The surface covered by this nanobody ran along a helix near the target's N terminus and across neighboring strands and loops, where acidic side chains lay among arginines. The target was a DUF4440 domain-containing protein from Halobacteria, possibly just one domain of the full protein.

Target sequence: MPSHATCRREIESLHAFFVDWYTGQATANAYDRVERALGADFEMVTPDGERREYAAVVDAIRNRYADREPGTFDIEIRNVETRYANDDCRLLRYEEWQETPDGTTGRVSTVLFEEDPDAPGDVVWRDLHETWLDGPDSDQA

Starting nanobody: QVQLVESGGGLVQAGGSLRLSCAASGFPVSLTTNYWYRQAPGKEREWVAAISRRGGYTEYADSVKGRFTISRDNAKNTVYLQMNSLKPEDTAVYYCYVIKGAEYWGQGTQVTVSA

Computed backbone of the complex, before any changes:
């Protein structure tokens, strides 16, 4: 059973990797971190309502290596909450807040993880659904 | 070389307070989100608190909200956990944790809360 703590650490770790990747602070060999994190049948819905499968997601992230200057991009994970769990999987809700020179954007995400001891965080991302939050810091400070 | 060293643990009676410190070296703590985790005997390591890279956002596990406060002193390169109104269920080894290219844990500091 994938624990809340294991799933939380995977959410935190992958987004720390995204900050390193987009700001050019990761080596090119580190990219397999994303490929190994996603399940083979991974799908997501973007906050704009677009459905994307494994290959499209991997390619989109790969094409953004070092597309931002260091210190100008950050991701905060907030309010990680388990919504359902069984022996095989865990469903969580969390917020992702991105800070850029243009301001701060937020999204709420629902993720389904499956246990996988071979994955970097011992779980794979099976499904992800993202929704835009209204304006920066719409939640309390 | 990234290192994290916790200190400040000990034995305390229920209702008491302790302040844990996590001294970091090899990187500035202001460049990472900083976490405290804890592990009670026979249990998984569980998340306790986080402080954002910017320092303006803090978050706590439900079991410690209102009793624990995470803070950071960038000049000392140190993260703190102020623990008040301690309960026997807070007994655990406490770890600081960061992600900087890889995951890094401190060695842990024992907190024991007696009834």
């Amino acid at each position: 059973m994938p624990s809340h703590a294991t799933c939380r650490r995977e959410i935190e770790s992958l987004h720390a990797f995204f900050v390193d990747w987009y700001t050019g602070q990761a080596t090119a060999n580190a990219y397999d971190r994303v490929e190994r994190a996603l399940g083979a049948d991974f799908e997501m819905v973007t906050p704009d309502g677009e459905r994307r499968e494994y290959a499209a997601v991997v390619d989109a992230i790969r094409n953004r290596y070092a597309d931002r200057e260091p210190g100008t991009f950050d991701i905060e994970i907030r309010n990680v909450e388990t919504r359902y769990a069984n022996d095989d999987c865990r469903l969580l809700r969390y917020e992702e807040w991105q800070e850029t020179p243009d301001g701060t954007t937020g999204r709420v995400s629902t993720v389904l993880f499956e246990e996988d001891p071979d994955a970097p965080g011992d779980v794979v991302w099976r499904d992800l659904h993202e929704t835009w939050l209204d304006g920066p810091d719409s939640d309390q400070a | 070389q990234v290192q994290l060293v916790e200190s400040g643990g000990g034995l305390v009676q229920a209702g008491g307070s302790l302040r844990l410190s996590c001294a970091a070296s090899g990187f500035p703590v202001s460049l990472t989100t900083n976490y405290w985790y804890r592990q009670a005997p026979g249990k998984e390591r569980e998340w306790v608190a986080a402080i954002s890279r910017r320092g303006g956002y803090t978050e706590y596990a439900d079991s410690v909200k209102g009793r624990f406060t995470i803070s950071r002193d960038n000049a000392k390169n140190t993260v703190y956990l102020q623990m008040n109104s301690l309960k026997p269920e807070d007994t655990a080894v406490y770890y600081c944790y960061v992600i900087k290219g890889a995951e890094y844990w401190g060695q842990g500091t024992q907190v024991t809360v007696s009834a």

All structures here were modeled, and the effects on binding are estimates that no experiment has tested. Residues are numbered sequentially along each chain, not by an antibody scheme. Each step made one or two substitutions in the template, meaning the best design up to that point, and was compared with it.

Step 1 combined Tyr35→Lys in CDR1 with Tyr97→Arg in CDR3. The two tyrosines had rested against the target's helix, on Glu12 and Arg9 respectively. The variant underperformed badly in silico, and no reliable binding pose emerged. Losing two rings while placing an arginine beside Arg9 could have been responsible, but the substitutions could not be judged separately.

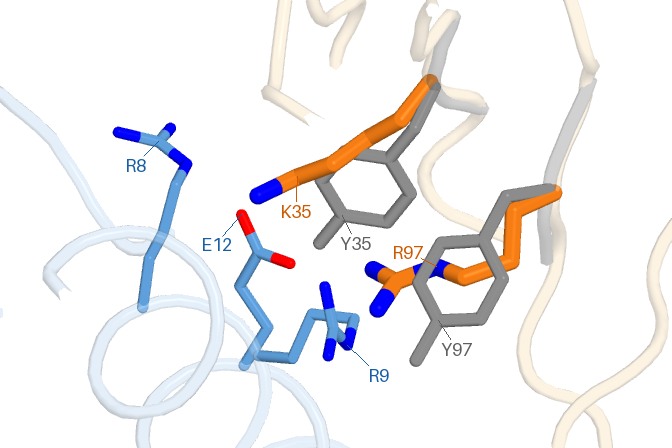
Tyr35→Lys and Tyr97→Arg overlaid on the template's pose, with old side chains in gray, new ones in orange and target residues Arg8, Arg9 and Glu12 in blue. Each close-up shows one of several predicted models, with close polar atoms joined by dashes; the description keeps to bonds found in a majority of the models.

Step 2 made Tyr35→Val alone, replacing the ring that lay against target Glu12. This design was inferior by the score. Valine only grazed Glu12, and the binder's Tyr37 and Ile99 lost their contacts with that glutamate too. The short side chain probably left a gap that loosened the surrounding fit.

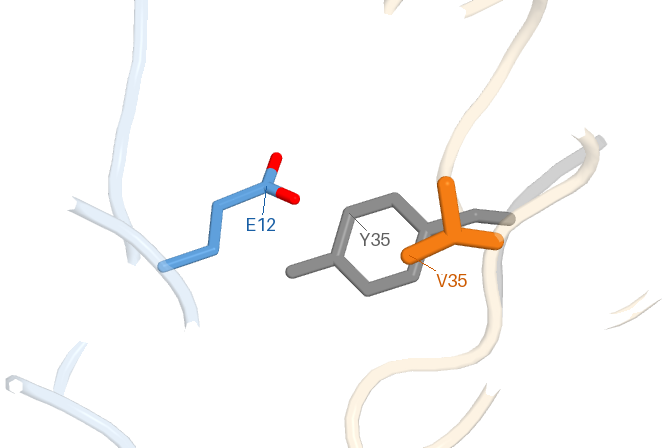
Tyr35→Val beside target Glu12.

Step 3 introduced Glu59→Arg in CDR2. The glutamate had packed against target Arg78 and hydrogen-bonded to the backbone of Asn79. The result was far inferior by the score, and the model could not place the binder with confidence. Reversing the charge likely removed a hydrogen-bond acceptor and set up repulsion with Arg78.

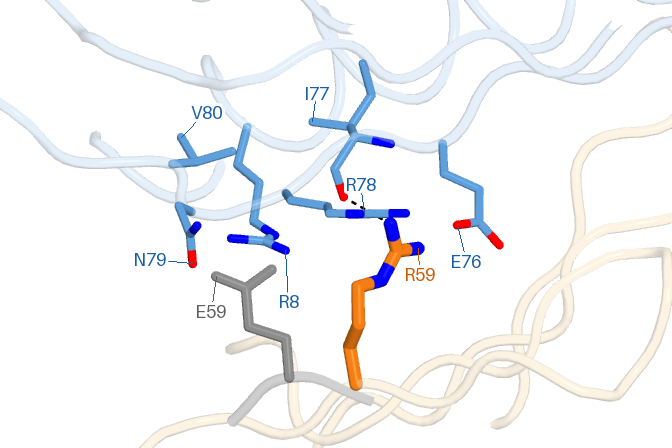
Glu59→Arg with target Arg8, Arg78 and Asn79.

In step 4, Arg54→Tyr replaced a CDR2 residue that lay against target Glu99 and formed a salt bridge with it. In silico, the variant underperformed by a wide margin. Its pose was uncertain, so no new contacts could be assigned. A large neutral ring may have been unable to present a polar group to Glu99 from this position.

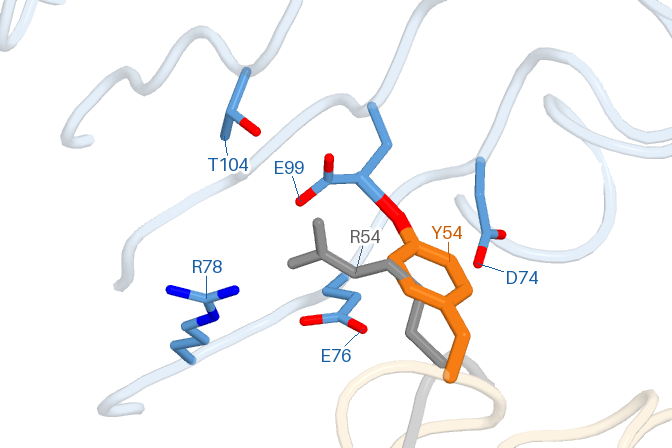
Arg54→Tyr with target Asp74, Glu76 and Glu99.

Step 5 paired Tyr57→Trp in CDR2 with Tyr97→Gly. Each tyrosine had leaned on a target arginine, the first on Arg78 and the second on Arg9. The pair proved much inferior by the score and gave no dependable pose. Tryptophan might have crowded its site, or glycine might have left Arg9 uncovered, and the blame could not be divided.

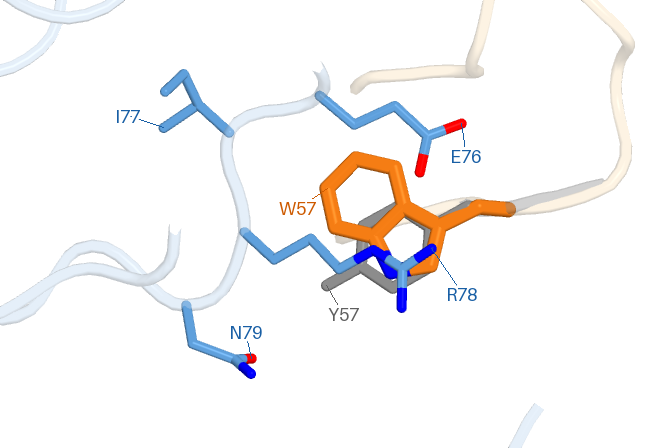
Tyr57→Trp overlaid on the template's pose, near target Glu76, Arg78 and Asn79.

Step 6 was Gly56→Asp, at a CDR2 position with no lasting contact with the target. The variant outperformed the template in silico and took its place. The aspartate made no consistent contact either, and the binder's Ser52 lost its hydrogen bond to target Glu76. The contacts did not explain the gain, though an effect on loop shape was possible.

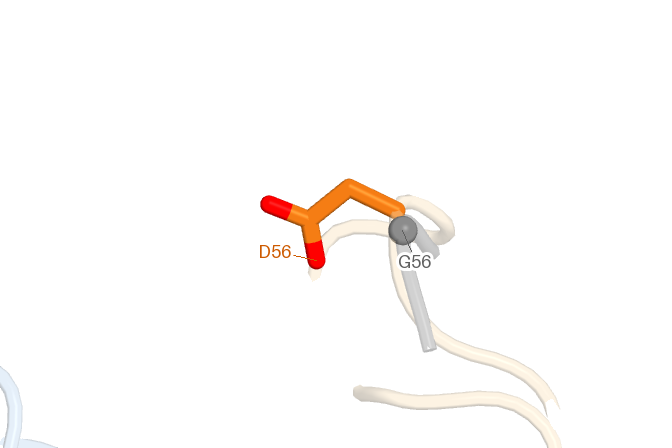
Gly56→Asp, with no target residue close enough to be shown.

Step 7 brought together Arg53→Lys in CDR2 and Ala102→Gly in CDR3. The arginine had packed against target Asp74 in a salt bridge, while the alanine had no regular partner. This design was superior by the score, so both substitutions entered the template. Lysine kept the packing and the salt bridge, and glycine stayed clear of the target. Either positive side chain could evidently pair with Asp74, but the source of the improvement was unclear.

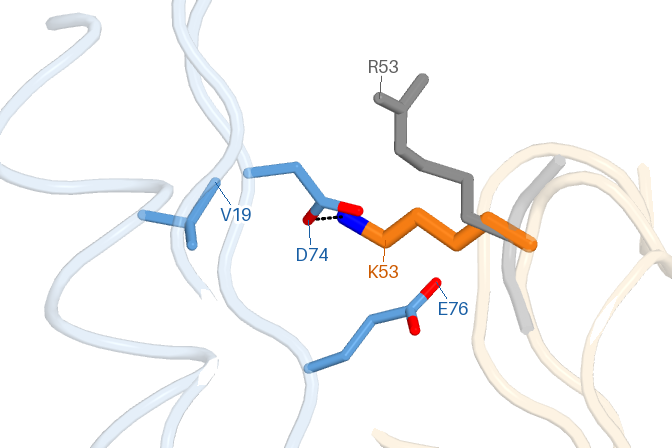
Arg53→Lys with target Val19, Asp74 and Glu76.

Step 8 made Ser52→Ala in CDR2 and Gly101→Ala in CDR3. By then the serine only brushed target Glu76, and the glycine only brushed Asp20. The variant strongly underperformed in silico. Yet Ala52 packed against Glu76, and the backbone of Ala101 hydrogen-bonded to Asp20, so the contacts gave no reason for the drop. The serine's hydroxyl or the glycine's flexibility may have mattered to the loops themselves.

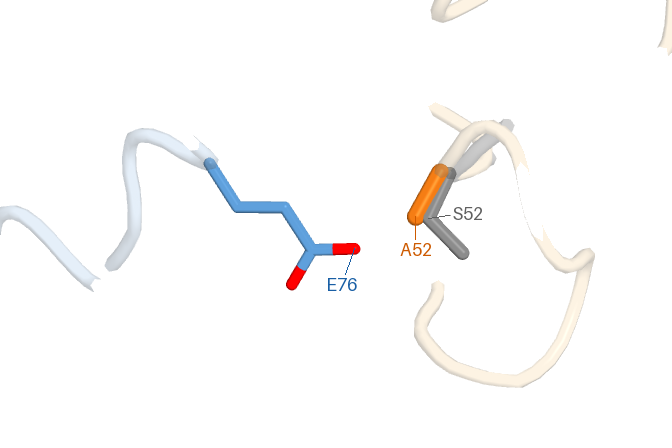
Ser52→Ala beside target Glu76.

Step 9 tried Glu59→Met, at the residue that met target Arg78 and the Asn79 backbone. By the score it was far inferior, with no trustworthy pose. Methionine is long and flexible but uncharged, and it accepts hydrogen bonds poorly. Together with step 3, this suggested that the site needed the carboxylate, and that avoiding a positive charge was not enough.

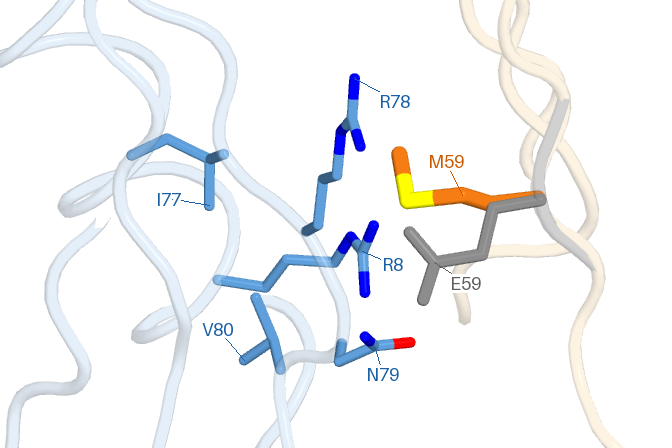
Glu59→Met overlaid on the template's pose, near target Arg8, Arg78 and Asn79.

In step 10, Gly101→Pro changed the CDR3 glycine that lightly touched target Asp20. This variant underperformed the template heavily in silico. Proline made no stable contact, and the binder's Tyr37 lost its hydrogen bond to target Glu12. Because proline restricts the backbone, it may have forced a loop shape less suited to the helix.

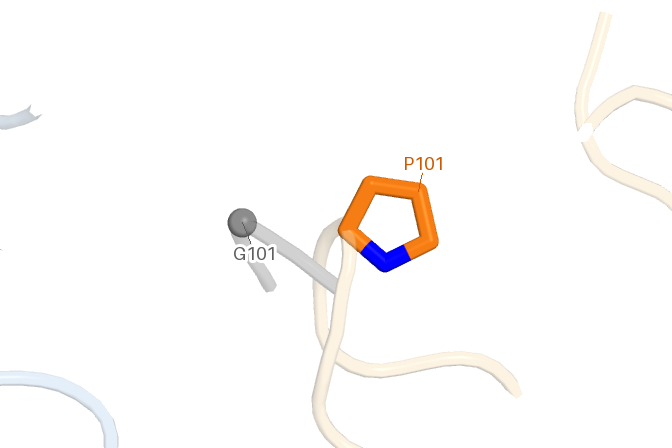
Gly101→Pro, with the earlier binder overlaid on the new pose and no target residue near enough to be shown.

Step 11 made Tyr35→Lys by itself, again removing the ring that packed on target Glu12. The design was markedly inferior by the score and could not be docked with confidence. This substitution alone could therefore have accounted for step 1. Although lysine and glutamate carry opposite charges, the position seemed to need the shape and bulk of tyrosine, as the valine result also suggested.

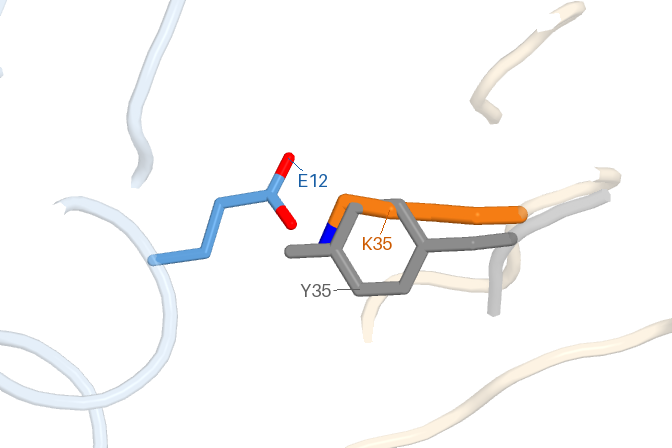
Tyr35→Lys beside target Glu12.

Step 12 introduced Thr33→Lys in CDR1, where the threonine had made no sustained contact with the target. The variant outperformed the template by a large margin in silico and was carried forward. Lys33 packed against target Glu12, formed salt bridges with both Glu12 and Glu76, and hydrogen-bonded to the backbone of Ile77. The binder's hydrogen bond to Glu12 passed from Tyr37 to Tyr35. The lysine probably succeeded because it reached an acidic spot between helix and strand, adding charge pairs while leaving the Tyr35 ring in place.

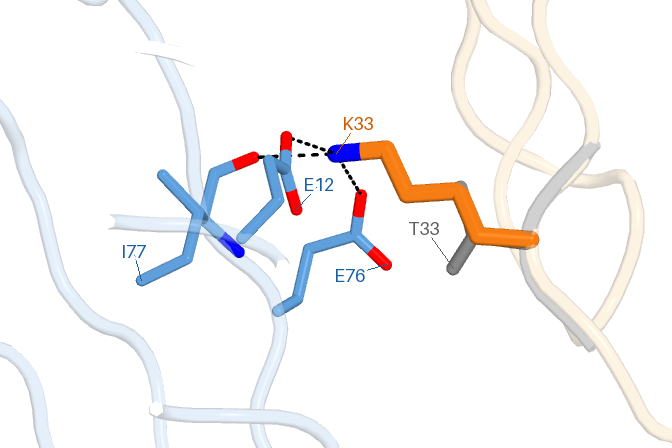
Thr33→Lys with target Glu12, Glu76 and Ile77.

Step 13 made Tyr57→Asn, removing the ring that lay on target Arg78. The variant was about level with the template by the score and was not adopted. Asparagine hydrogen-bonded to target Glu76 instead. Meanwhile the binder's Asp56 came close to the like-charged Glu76, and Lys53 stopped packing against target Asp74. The new bond may have roughly offset these costs.

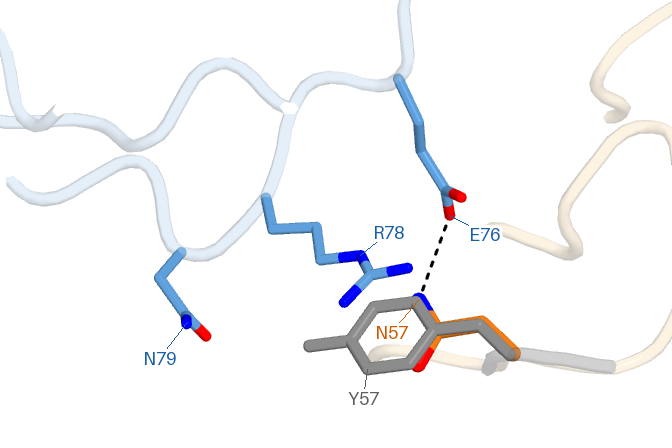
Tyr57→Asn with target Glu76, Arg78 and Asn79.

In step 14, Arg54→His replaced the salt-bridge partner of target Glu99. The two designs performed much alike in silico, and arginine was retained. Histidine formed a hydrogen bond to Glu99, so a full salt bridge appeared dispensable in this template. Its compact ring may have fitted where tyrosine did not, although tyrosine had been tried before Lys33 was present.

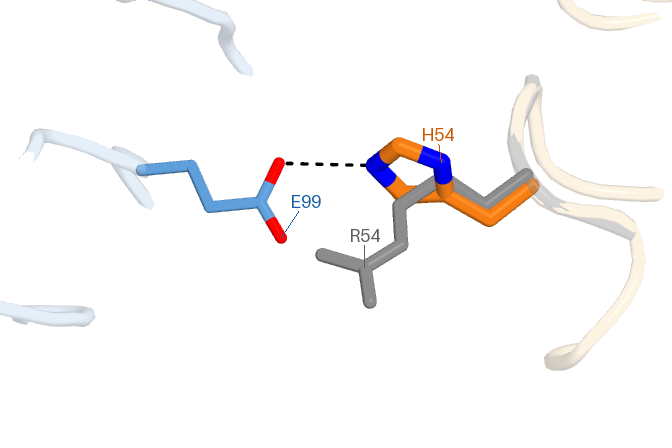
Arg54→His beside target Glu99.

Step 15, Tyr97→Phe, took the hydroxyl off the ring that packed against target Arg9. The score showed no clear difference, and the template stayed as it was. Phenylalanine still lay on Arg9. The binder's Glu103 gained packing on Arg9 and a hydrogen bond to target Ser13, while Tyr37 lost its packing on Arg9. The ring, rather than the hydroxyl, seemed to be the useful part.

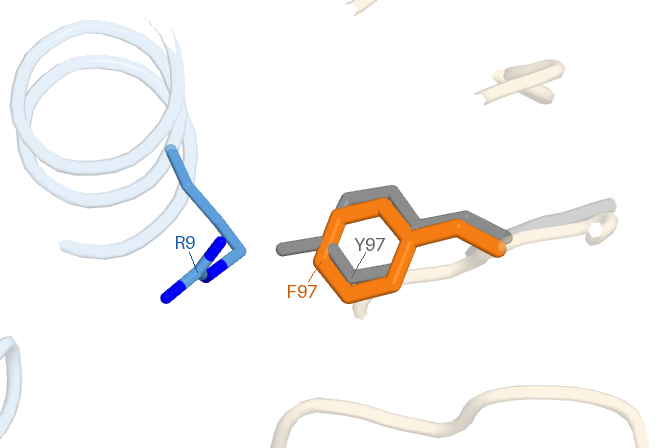
Tyr97→Phe beside target Arg9.

Step 16 made Tyr97→Asp, exchanging the same ring on target Arg9 for a short acid. It underperformed sharply in silico. Aspartate did form a salt bridge with Arg9, and the binder's Glu103 packed on that arginine as Tyr37 ceased to. Similar shifts had been harmless with phenylalanine, which pointed to the exchange itself as the cause. A charge pair was apparently a poor substitute for an aromatic face against this arginine.

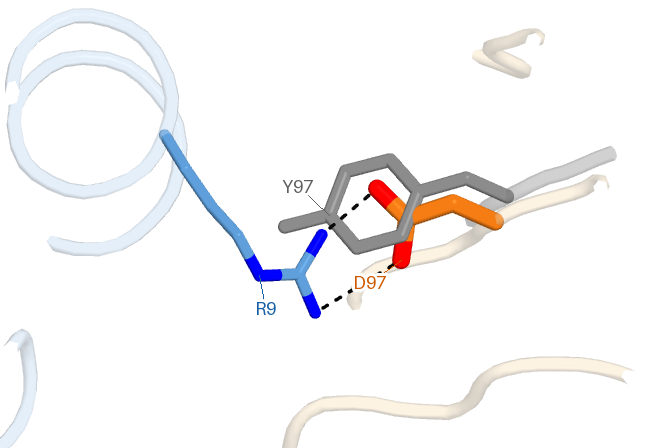
Tyr97→Asp beside target Arg9.

Step 17 tried Tyr57→Thr at the tyrosine resting on target Arg78. The outcome was inferior by the score. Threonine found no lasting partner, and the binder's Lys53 again lost its packing on target Asp74. Unlike asparagine, threonine offered no bond to Glu76 in return for the ring, which likely explained the difference between them.

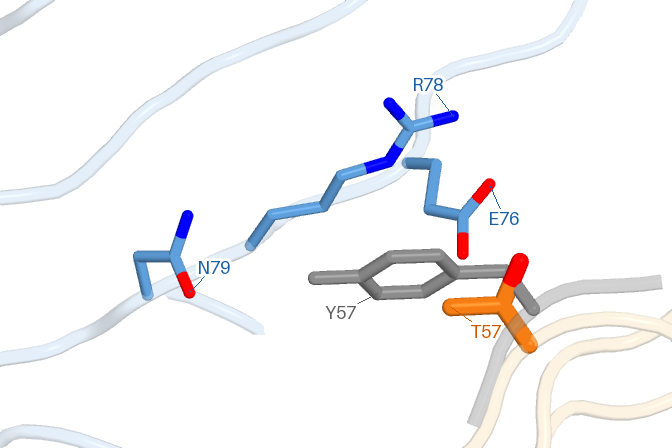
Tyr57→Thr with target Glu76, Arg78 and Asn79.

Step 18 was Glu59→Asp, shortening the acid that reached target Arg78 and the Asn79 backbone. In silico it underperformed the template, which was kept. Aspartate made only glancing contact with Asn79 and lost both the hydrogen bond and the packing on Arg78. Keeping the charge may have made this less damaging than arginine or methionine, but glutamate's extra carbon seemed necessary for reach.

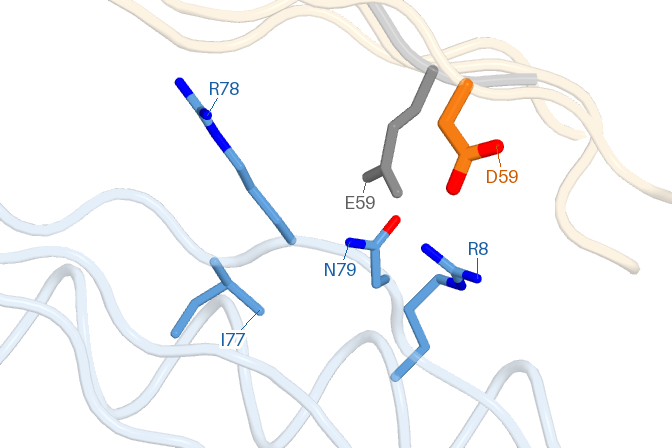
Glu59→Asp with target Arg8, Arg78 and Asn79.

The best design overall was the template from step 12, carrying Thr33→Lys, Arg53→Lys, Gly56→Asp and Ala102→Gly. It far outperformed the starting nanobody in silico, and its interface was predicted with confidence.

Final nanobody: QVQLVESGGGLVQAGGSLRLSCAASGFPVSLTKNYWYRQAPGKEREWVAAISKRGDYTEYADSVKGRFTISRDNAKNTVYLQMNSLKPEDTAVYYCYVIKGGEYWGQGTQVTVSA

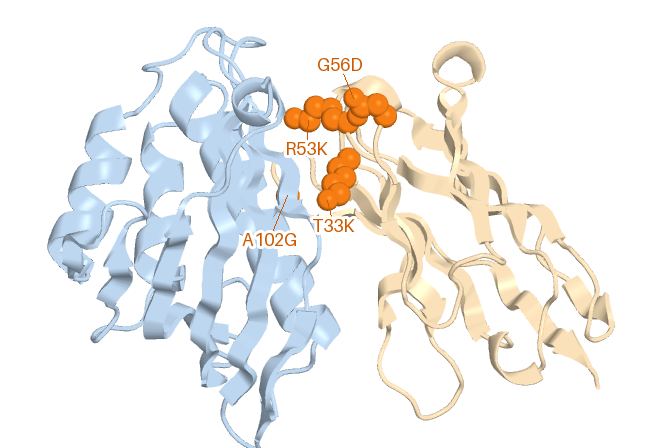
The final complex, with the target in pale blue, the binder in pale orange and the side chains that differ from the start as orange spheres.

The predictions favored a binder that covered the target's helix with aromatic rings and met its strands with charges of the right length. Around target Glu12, they favored Lys33 bridging to Glu76, with Tyr35 alongside. Target Arg9 was best served by tyrosine or phenylalanine at binder position 97, accompanied in the final model by Tyr37, Trp105 and a salt bridge from Glu103. The binder's Trp47 on Arg8, Glu44 on Ser3 and Ile99 across Glu12, Ser13 and Ala16 completed this side, although none of these three was varied.

Along the strands, the predictions favored glutamate at binder position 59 for target Arg78 and Asn79. A positive residue at 53 paired with Asp74, and arginine or histidine at 54 suited Glu99. Position 57 did best with tyrosine on Arg78 or asparagine bonded to Glu76. The choices to avoid were valine or lysine at 35, tyrosine at 54, threonine at 57, a shorter, neutral or positive residue at 59, aspartate at 97, proline at 101, and alanines at 52 and 101 together. Charge complementarity was predicted to help most where it added to the existing packing, and it did not compensate for removing the rings at 35 or 97.